Designing a minibinder for a Streptomyces NTF2 fold protein

The target is an NTF2 fold immunity protein domain-containing protein from Streptomyces.

Target sequence: MAGEAASEAVAAYRAMWADAEEASLTAHPQHPRLDDHAEKSALWLLQYVMTEARKTGVTLEGTVVAEPTVVKSGQDKVELRDCIDGSKWVQVKPGGSSDGLSGGRRRAEATVVRTSGDKWKVSDLYWEDVGTCTK

Starting binder sequence: MIEEWRGKGLSEDYVVVIERAPSGIHSLYLYKLIDGEWRVMLESKETNDELEAFKEMMLEPIN

Predicted complex (target, then binder):
């Protein structure tokens, strides 16, 4: 199999978080890389995060720790479950220090689909409140 | 007062609901249709100015 569907989907999911981390440095909801690995509700949700940060006058720095597991795998669609850790993805105020926004671990679910160009993108994403999962 | 909006780029399986309140702090919800039931995916509180900016950036009218 050419890179197995599950392997490619996990890579796209991780790349989506990397794109979000980059976009969050300016909190730009229309950041040109934000849709590289996200579409539909996943893209909308990432844009929502940027708009919320911009609303409060902050950017984010750091990383989202993502260690997804594959729940279901098909040729064109993979479903992932994750316990994301956003405690190191923190709001930064201009000229000041930051407080951690996420505060901990969140249960998350993602649907990753193979698009027409053989590119994998997260098409559906959501996460629950802090404390909804442990490693 | 309740308004329904489409999230830009989202399918009809999603709807954004805005509940305006006399306090001037309004509620915004994203709903997703799952197994025949509308379930809340996120919720936020918005002032008038925040809500107008959000609508311009993230929402479009439902046709």
């Amino acid at each position: 199999m050419a890179g197995e569907a599950a392997s490619e989907a996990v890579a796209a999911y991780r790349a989506m978080w990397a794109d979000a981390e980059e976009a969050s440095l300016t909190a730009h909801p229309q950041h040109p890389r934000l849709d590289d690995h996200a579409e539909k509700s996943a893209l909308w949700l990432l844009q929502y995060v940027m708009t919320e940060a911009r609303k409060t006058g902050v950017t984010l720095e750091g990383t989202v720790v993502a260690e997804p597991t594959v729940v279901k795998s098909g040729q064109d669609k993979v479903e992932l479950r994750d316990c994301i850790d956003g405690s190191k993805w923190v709001q930064v105020k201009p000229g000041g220090s930051s407080d951690g926004l996420s505060g901990g671990r969140r249960r998350a679910e993602a649907t990753v689909v193979r698009t027409s160009g053989d590119k994998w993108k997260v098409s559906d994403l959501y996460w629950e409140d802090v404390g909804t999962c442990t490693k | 007062m309740i308004e329904e909006w489409r999230g830009k780029g989202l399918s009809e399986d999603y709807v954004v609901v805005i509940e305006r309140a006399p306090s001037g702090i309004h509620s915004l919800y994203l709903y997703k249709l799952i197994d025949g039931e509308w379930r809340v995916m996120l919720e936020s509180k918005e002032t008038n100015d925040e809500l107008e900016a959000f609508k311009e950036m993230m929402l479009e009218p439902i046709n």

All structures and binding effects described here are computed predictions, not measurements.

Q: The binder's Tyr14 rests against target Ser41 and hydrogen-bonds to both Ser41 and Asp124. With tryptophan in place of Tyr14, how does binding compare with the starting design, our first reference?

A: It is predicted to bind better, and this variant becomes the reference. Trp14 keeps the Ser41 packing and the Asp124 bond, while binder Phe54 gains contact with target Thr51. The broader ring probably covers this patch well enough to outweigh the lost Ser41 bond.

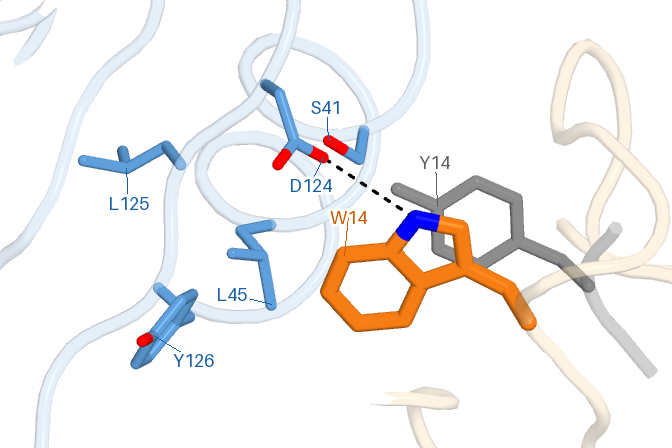
Tryptophan (orange) in place of binder Tyr14 (gray), with target residues including Ser41, Asp124 and Tyr126 in blue. Only one of the repeated predictions is pictured each time, with dashes for its possible hydrogen bonds; the text counts only contacts that most of the models share.

Q: Binder Trp14 meets target Ser41 and Asp124, and binder Phe54 lies against target Trp44, Tyr48 and Thr51. Where does a variant with histidine in place of Trp14 and tryptophan in place of Phe54 land?

A: Far below the reference in predicted binding. His14 only grazes its partners, Trp54 loses Thr51, and contacts with target Pro29, Tyr126 and Glu128 disappear elsewhere. Histidine may be too small or tryptophan too bulky, but this trial cannot separate the two.

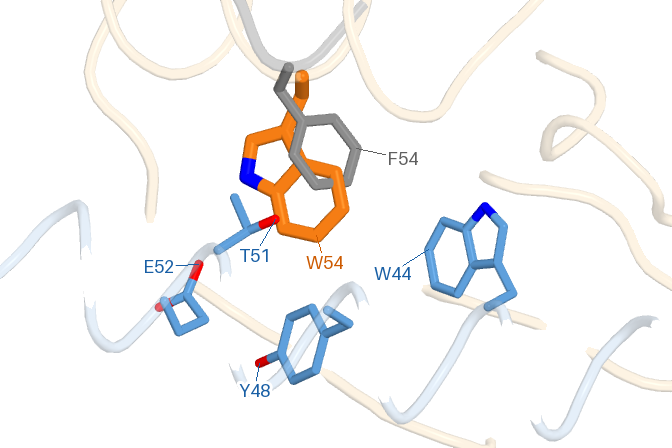
Tryptophan in place of binder Phe54, with target Trp44, Tyr48, Thr51 and Glu52.

Q: Gly7, in a binder loop, just brushes target Trp44. Where does the design stand with proline in place of Gly7?

A: Far behind the reference, by prediction. Pro7 actually packs against Trp44, so the contacts do not explain the drop. Perhaps the loop needs a backbone shape that glycine allows and proline forbids.

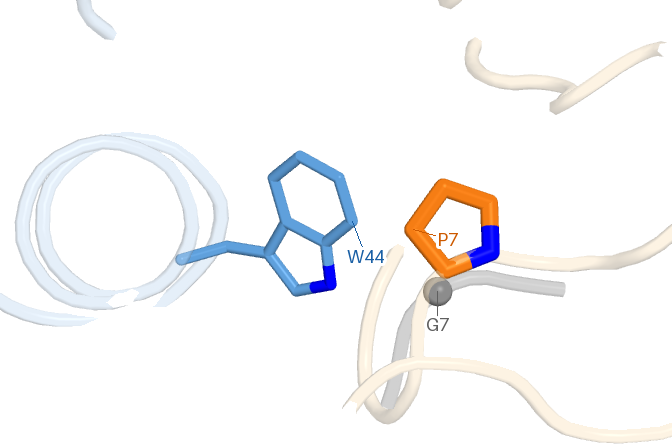
Proline in place of binder Gly7, with target Trp44.

Q: Ser44, on the binder's fourth strand, scarcely reaches target Tyr48, Glu52 and Lys55. Does lysine in place of Ser44 leave binding intact?

A: Yes, predicted binding is essentially untouched, and the reference keeps serine. Lys44 packs against Tyr48 and forms a salt bridge with Glu52, but also approaches the positive Lys55. That repulsion, along with contacts lost elsewhere, may cancel the gain.

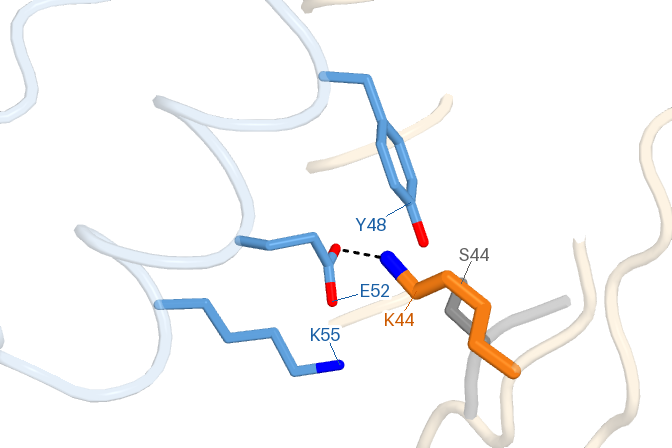
Lysine in place of binder Ser44, with target Tyr48, Glu52 and Lys55.

Q: Met57, on the binder's helix, leans on target Pro29. With serine in place of Met57, how does the binder compare with the reference?

A: It is expected to bind comparably, and the mutation is not kept. Ser57 makes no lasting contact with the target, which suggests that the Pro29 contact contributes little.

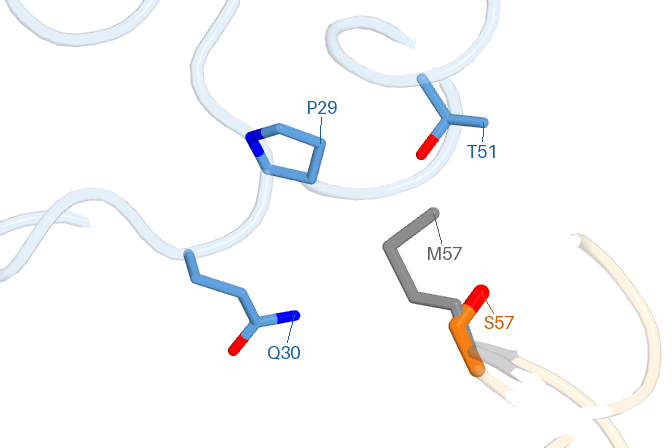
Serine in place of binder Met57, with target Pro29, Gln30 and Thr51.

Q: Where does the binder land with threonine in place of Met57, the same neighbor of target Pro29?

A: On par with the reference in modelled binding, so methionine stays. Thr57 also finds no stable partner. With two small polar replacements tolerated, this position looks peripheral.

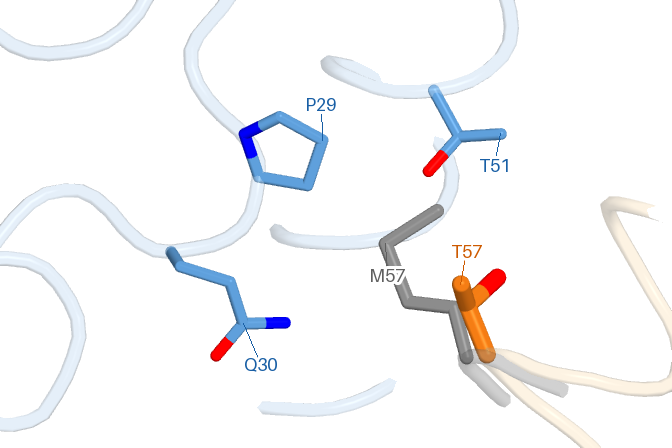
Threonine in place of binder Met57, with target Pro29, Gln30 and Thr51.

Q: Lys32, on the binder's third strand, forms a salt bridge with target Asp124 and lies against Tyr126. Leu59, in a binder loop, grazes target Trp44. Where do phenylalanine in place of Lys32 and methionine in place of Leu59 leave the design?

A: Far behind the reference in predicted binding. The binder cannot be placed reliably on the target, so its new contacts are unknown. Losing the salt bridge is a plausible cause, though neither mutation is tested alone.

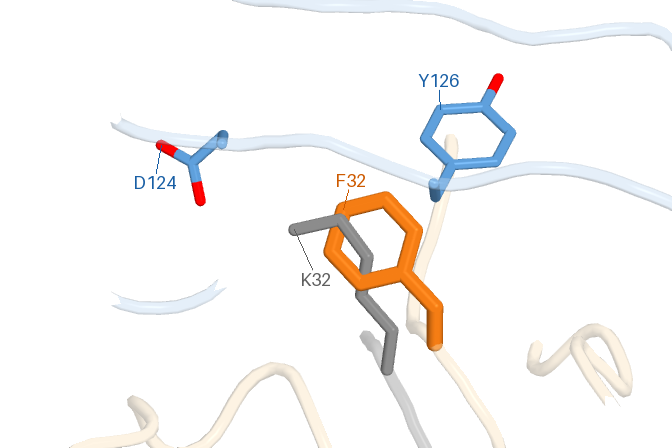
Phenylalanine in place of binder Lys32, with target Asp124 and Tyr126.

Q: Binder Lys32 pairs with target Asp124, while Glu50, on the binder's helix, rests against target Lys55. Do glutamine in place of Lys32 and lysine in place of Glu50 leave binding intact?

A: No, they severely impair predicted binding, and the bound arrangement is again uncertain. Both trials that remove Lys32 fare badly, hinting that its charge matters. Here, though, Lys50 might also repel target Lys55.

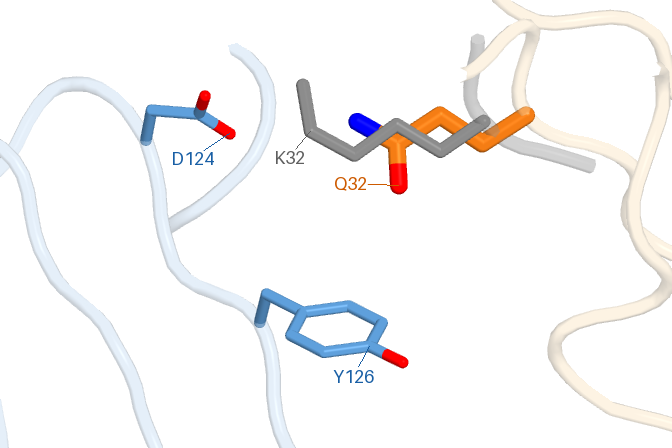
Glutamine in place of binder Lys32, with target Asp124 and Tyr126.

Q: Met58, on the binder's helix, nestles against target Trp44, Gln47 and Tyr48 and makes a backbone hydrogen bond to Trp44. With leucine in place of Met58, how does the binder compare?

A: It is predicted to bind worse than the reference. Leu58 keeps the same partners, and only binder Phe54's contact with target Thr51 goes, so the contacts explain little. Flexible, unbranched methionine may simply fit this surface more closely.

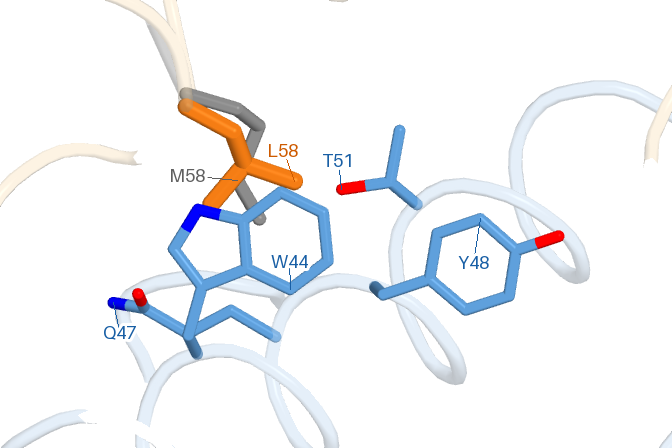
Leucine in place of binder Met58, with target Trp44, Gln47, Tyr48 and Thr51.

Q: Leu30, on the binder's third strand, touches target Trp44, and binder Glu50 touches target Lys55. Where does a variant with valine in place of Leu30 and methionine in place of Glu50 land?

A: On par in computed binding, so the reference is unchanged. Both new side chains keep the old partners. Binder Trp14 gains target Leu45, while binder Phe54 loses target Thr51. Both positions seem to have some latitude, unless opposing effects cancel.

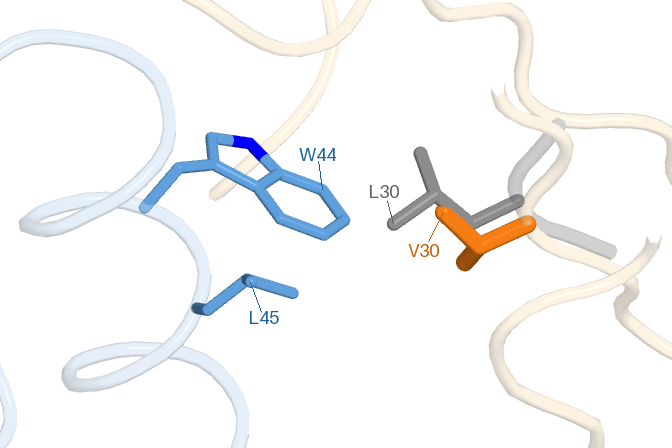
Valine in place of binder Leu30, with target Trp44 and Leu45.

Q: Met41, on the binder's fourth strand, sits against target Tyr126. Where does the design stand with isoleucine in place of Met41?

A: Ahead in predicted binding, making it the new reference. Ile41 meets the same tyrosine, and binder Phe54 loses target Thr51, so no added contact explains the gain. Beta-branched residues favor strands, and isoleucine may steady this one while offering the ring a firmer nonpolar surface.

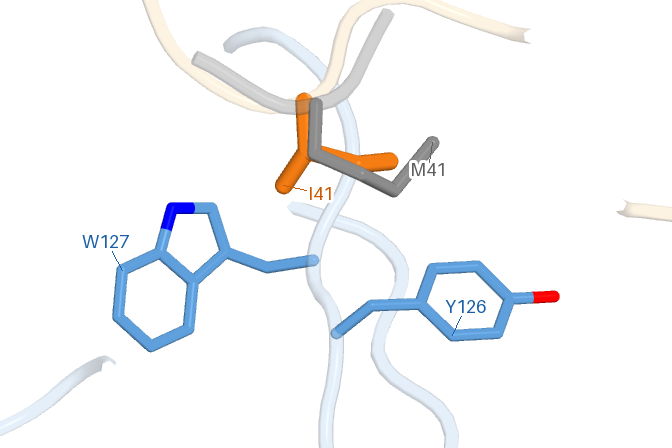
Isoleucine in place of binder Met41, with target Tyr126 and Trp127.

Q: Leu10, in a binder loop, packs against target Lys40, Ser41 and Trp44. Does isoleucine in place of Leu10 leave binding intact?

A: No, predicted binding falls sharply. Ile10 keeps Ser41 and Trp44 but loses Lys40. Elsewhere, binder Trp14 and Ser44 gain contacts while Met57 leaves target Pro29. The two side chains are isomers, so shape is the likely issue: branching nearer the backbone may shift how the binder sits.

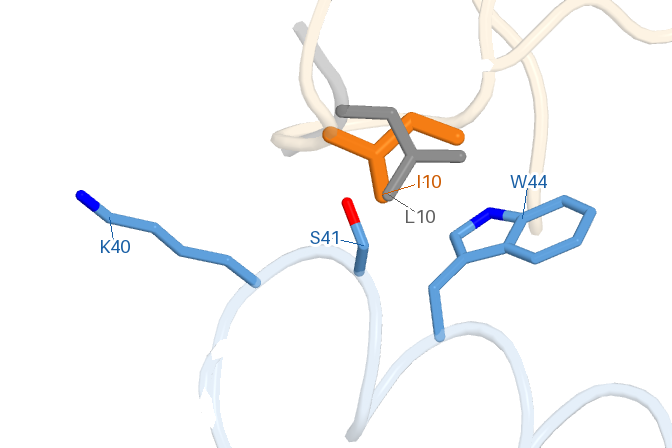
Isoleucine in place of binder Leu10, with target Lys40, Ser41 and Trp44.

Q: Binder Ile41 touches target Tyr126. On the same binder strand, Glu46 forms a salt bridge with target Lys55 but lies near the target's negative Glu52. With methionine back in place of Ile41 and tyrosine in place of Glu46, how does the binder compare?

A: It is predicted to bind comparably, and the reference stays. Met41 still meets Tyr126. Tyr46 packs against Lys55 and hydrogen-bonds to Glu52, and binder Ser44 gains hydrogen bonds to target Tyr48 and Glu52. Since methionine was the poorer option at 41, tyrosine may be making up the difference.

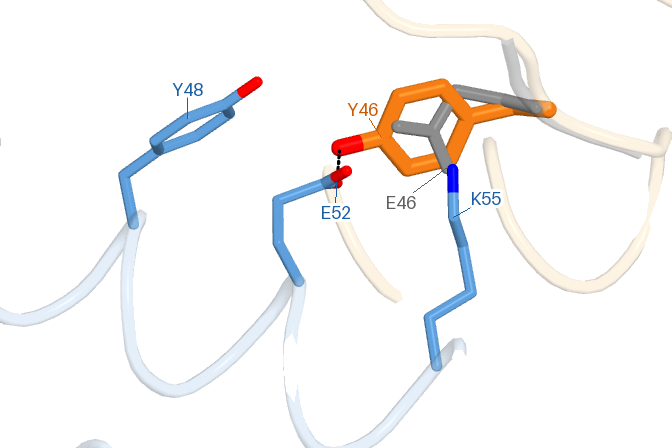
Tyrosine in place of binder Glu46, with target Tyr48, Glu52 and Lys55.

Q: Leu42, also on the binder's fourth strand, contacts target Leu45 and Tyr48, while binder Glu46 still faces target Glu52 and Lys55. Where does the design stand with valine in place of Leu42 and phenylalanine in place of Glu46?

A: Ahead in predicted binding, and both mutations join the reference. Val42 keeps only Tyr48, Phe46 lies against Lys55, and binder Ser44 hydrogen-bonds to target Glu52 and Lys55. Phenylalanine may help by removing the repulsion with Glu52, and valine may suit the strand, but neither can be credited alone.

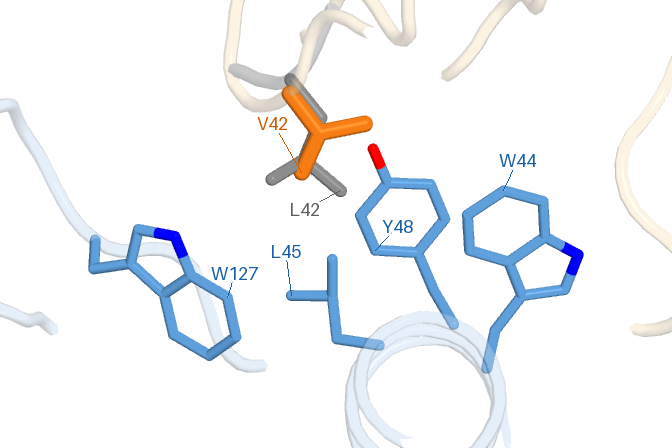
Valine in place of binder Leu42, with target Trp44, Leu45, Tyr48 and Trp127.

Q: Binder Glu43, on the fourth strand, only skims target Tyr48, whereas binder Met58 fits against target Trp44, Gln47 and Tyr48. Where does a variant with proline in place of Glu43 and arginine in place of Met58 land?

A: Far below the reference in modelled binding. Pro43 has no consistent partner. Arg58 keeps Trp44 and hydrogen-bonds to Gln47, but loses Tyr48. Proline could disrupt the strand's backbone hydrogen bonding, arginine's charge could suit the aromatic patch poorly, or both.

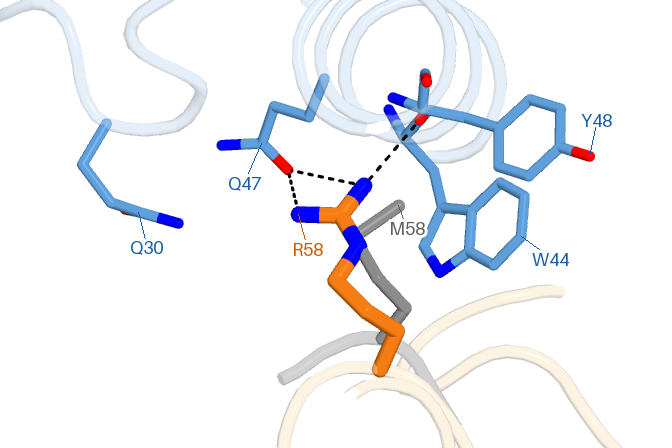
Arginine in place of binder Met58, with target Gln30, Trp44, Gln47 and Tyr48.

Q: Binder Leu30 presses against target Trp44. Does arginine in place of Leu30 leave binding intact?

A: No, it greatly impairs predicted binding. Arg30 still touches Trp44 and adds a hydrogen bond to the backbone of target Ser41, but binder Met58 loses target Tyr48. Burying a long, charged side chain probably costs more than the bond returns, which fits the earlier tolerance of nonpolar valine.

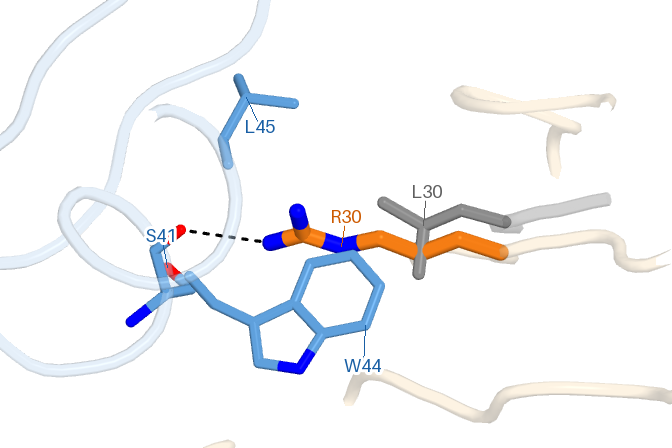
Arginine in place of binder Leu30, with target Ser41, Trp44 and Leu45.

Q: Arg39, on the binder's fourth strand, forms a salt bridge with target Glu128. With asparagine in place of Arg39, how does the binder compare?

A: It is expected to bind comparably, and the reference keeps arginine. Asn39 has no persistent contact with the target, so the bridge seems to add little, perhaps because water competes for both charges.

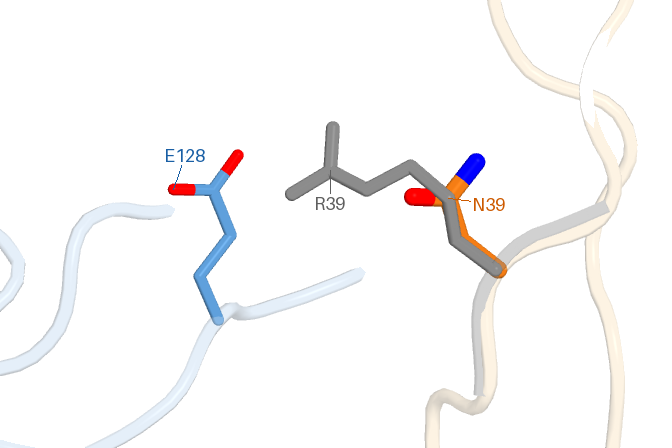
Asparagine in place of binder Arg39, with target Glu128.

The best design overall carries tryptophan in place of Tyr14, isoleucine in place of Met41, valine in place of Leu42 and phenylalanine in place of Glu46. It is predicted to bind far better than the starting design, and its interface is modelled with confidence.

Final binder sequence: MIEEWRGKGLSEDWVVVIERAPSGIHSLYLYKLIDGEWRVIVESKFTNDELEAFKEMMLEPIN

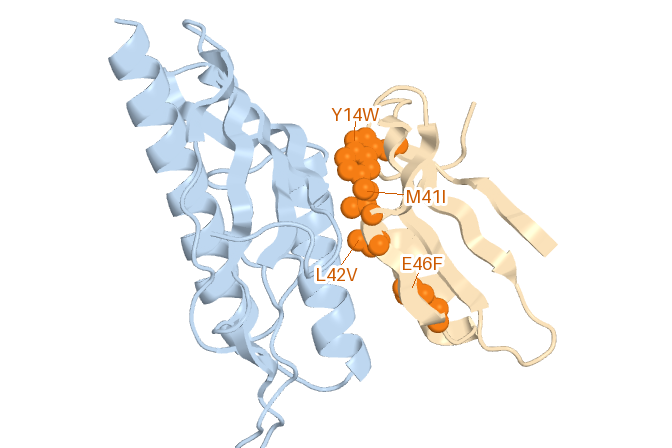
The final complex, with the target in pale blue, the binder in pale orange and the side chains that differ from the start as orange spheres.

The predictions favor a binder that surrounds target Trp44 and Tyr48 with nonpolar side chains. Binder Leu10, Val16, Leu30, Phe54 and Met58 cover the tryptophan, while Val42, Phe54 and Met58 meet the tyrosine. Shape appears to matter here, since leucine is preferred to isoleucine at binder position 10, and methionine to leucine at 58.

Along the target strand bearing Asp124 and Tyr126, they favor tryptophan at binder position 14, isoleucine at 41 and probably lysine at 32. Near target Glu52 and Lys55, an uncharged aromatic residue at binder position 46 looks useful, with Ser44 supplying hydrogen bonds, although that evidence comes from paired mutations. Binder positions 39 and 57 appear forgiving.

The predictions argue against arginine at binder position 30 and proline at 7. Less certainly, they also disfavor removing Lys32, combining His14 with Trp54, or combining Pro43 with Arg58. Around target Trp44, they favor keeping a close nonpolar fit over adding a hydrogen bond with a charged side chain.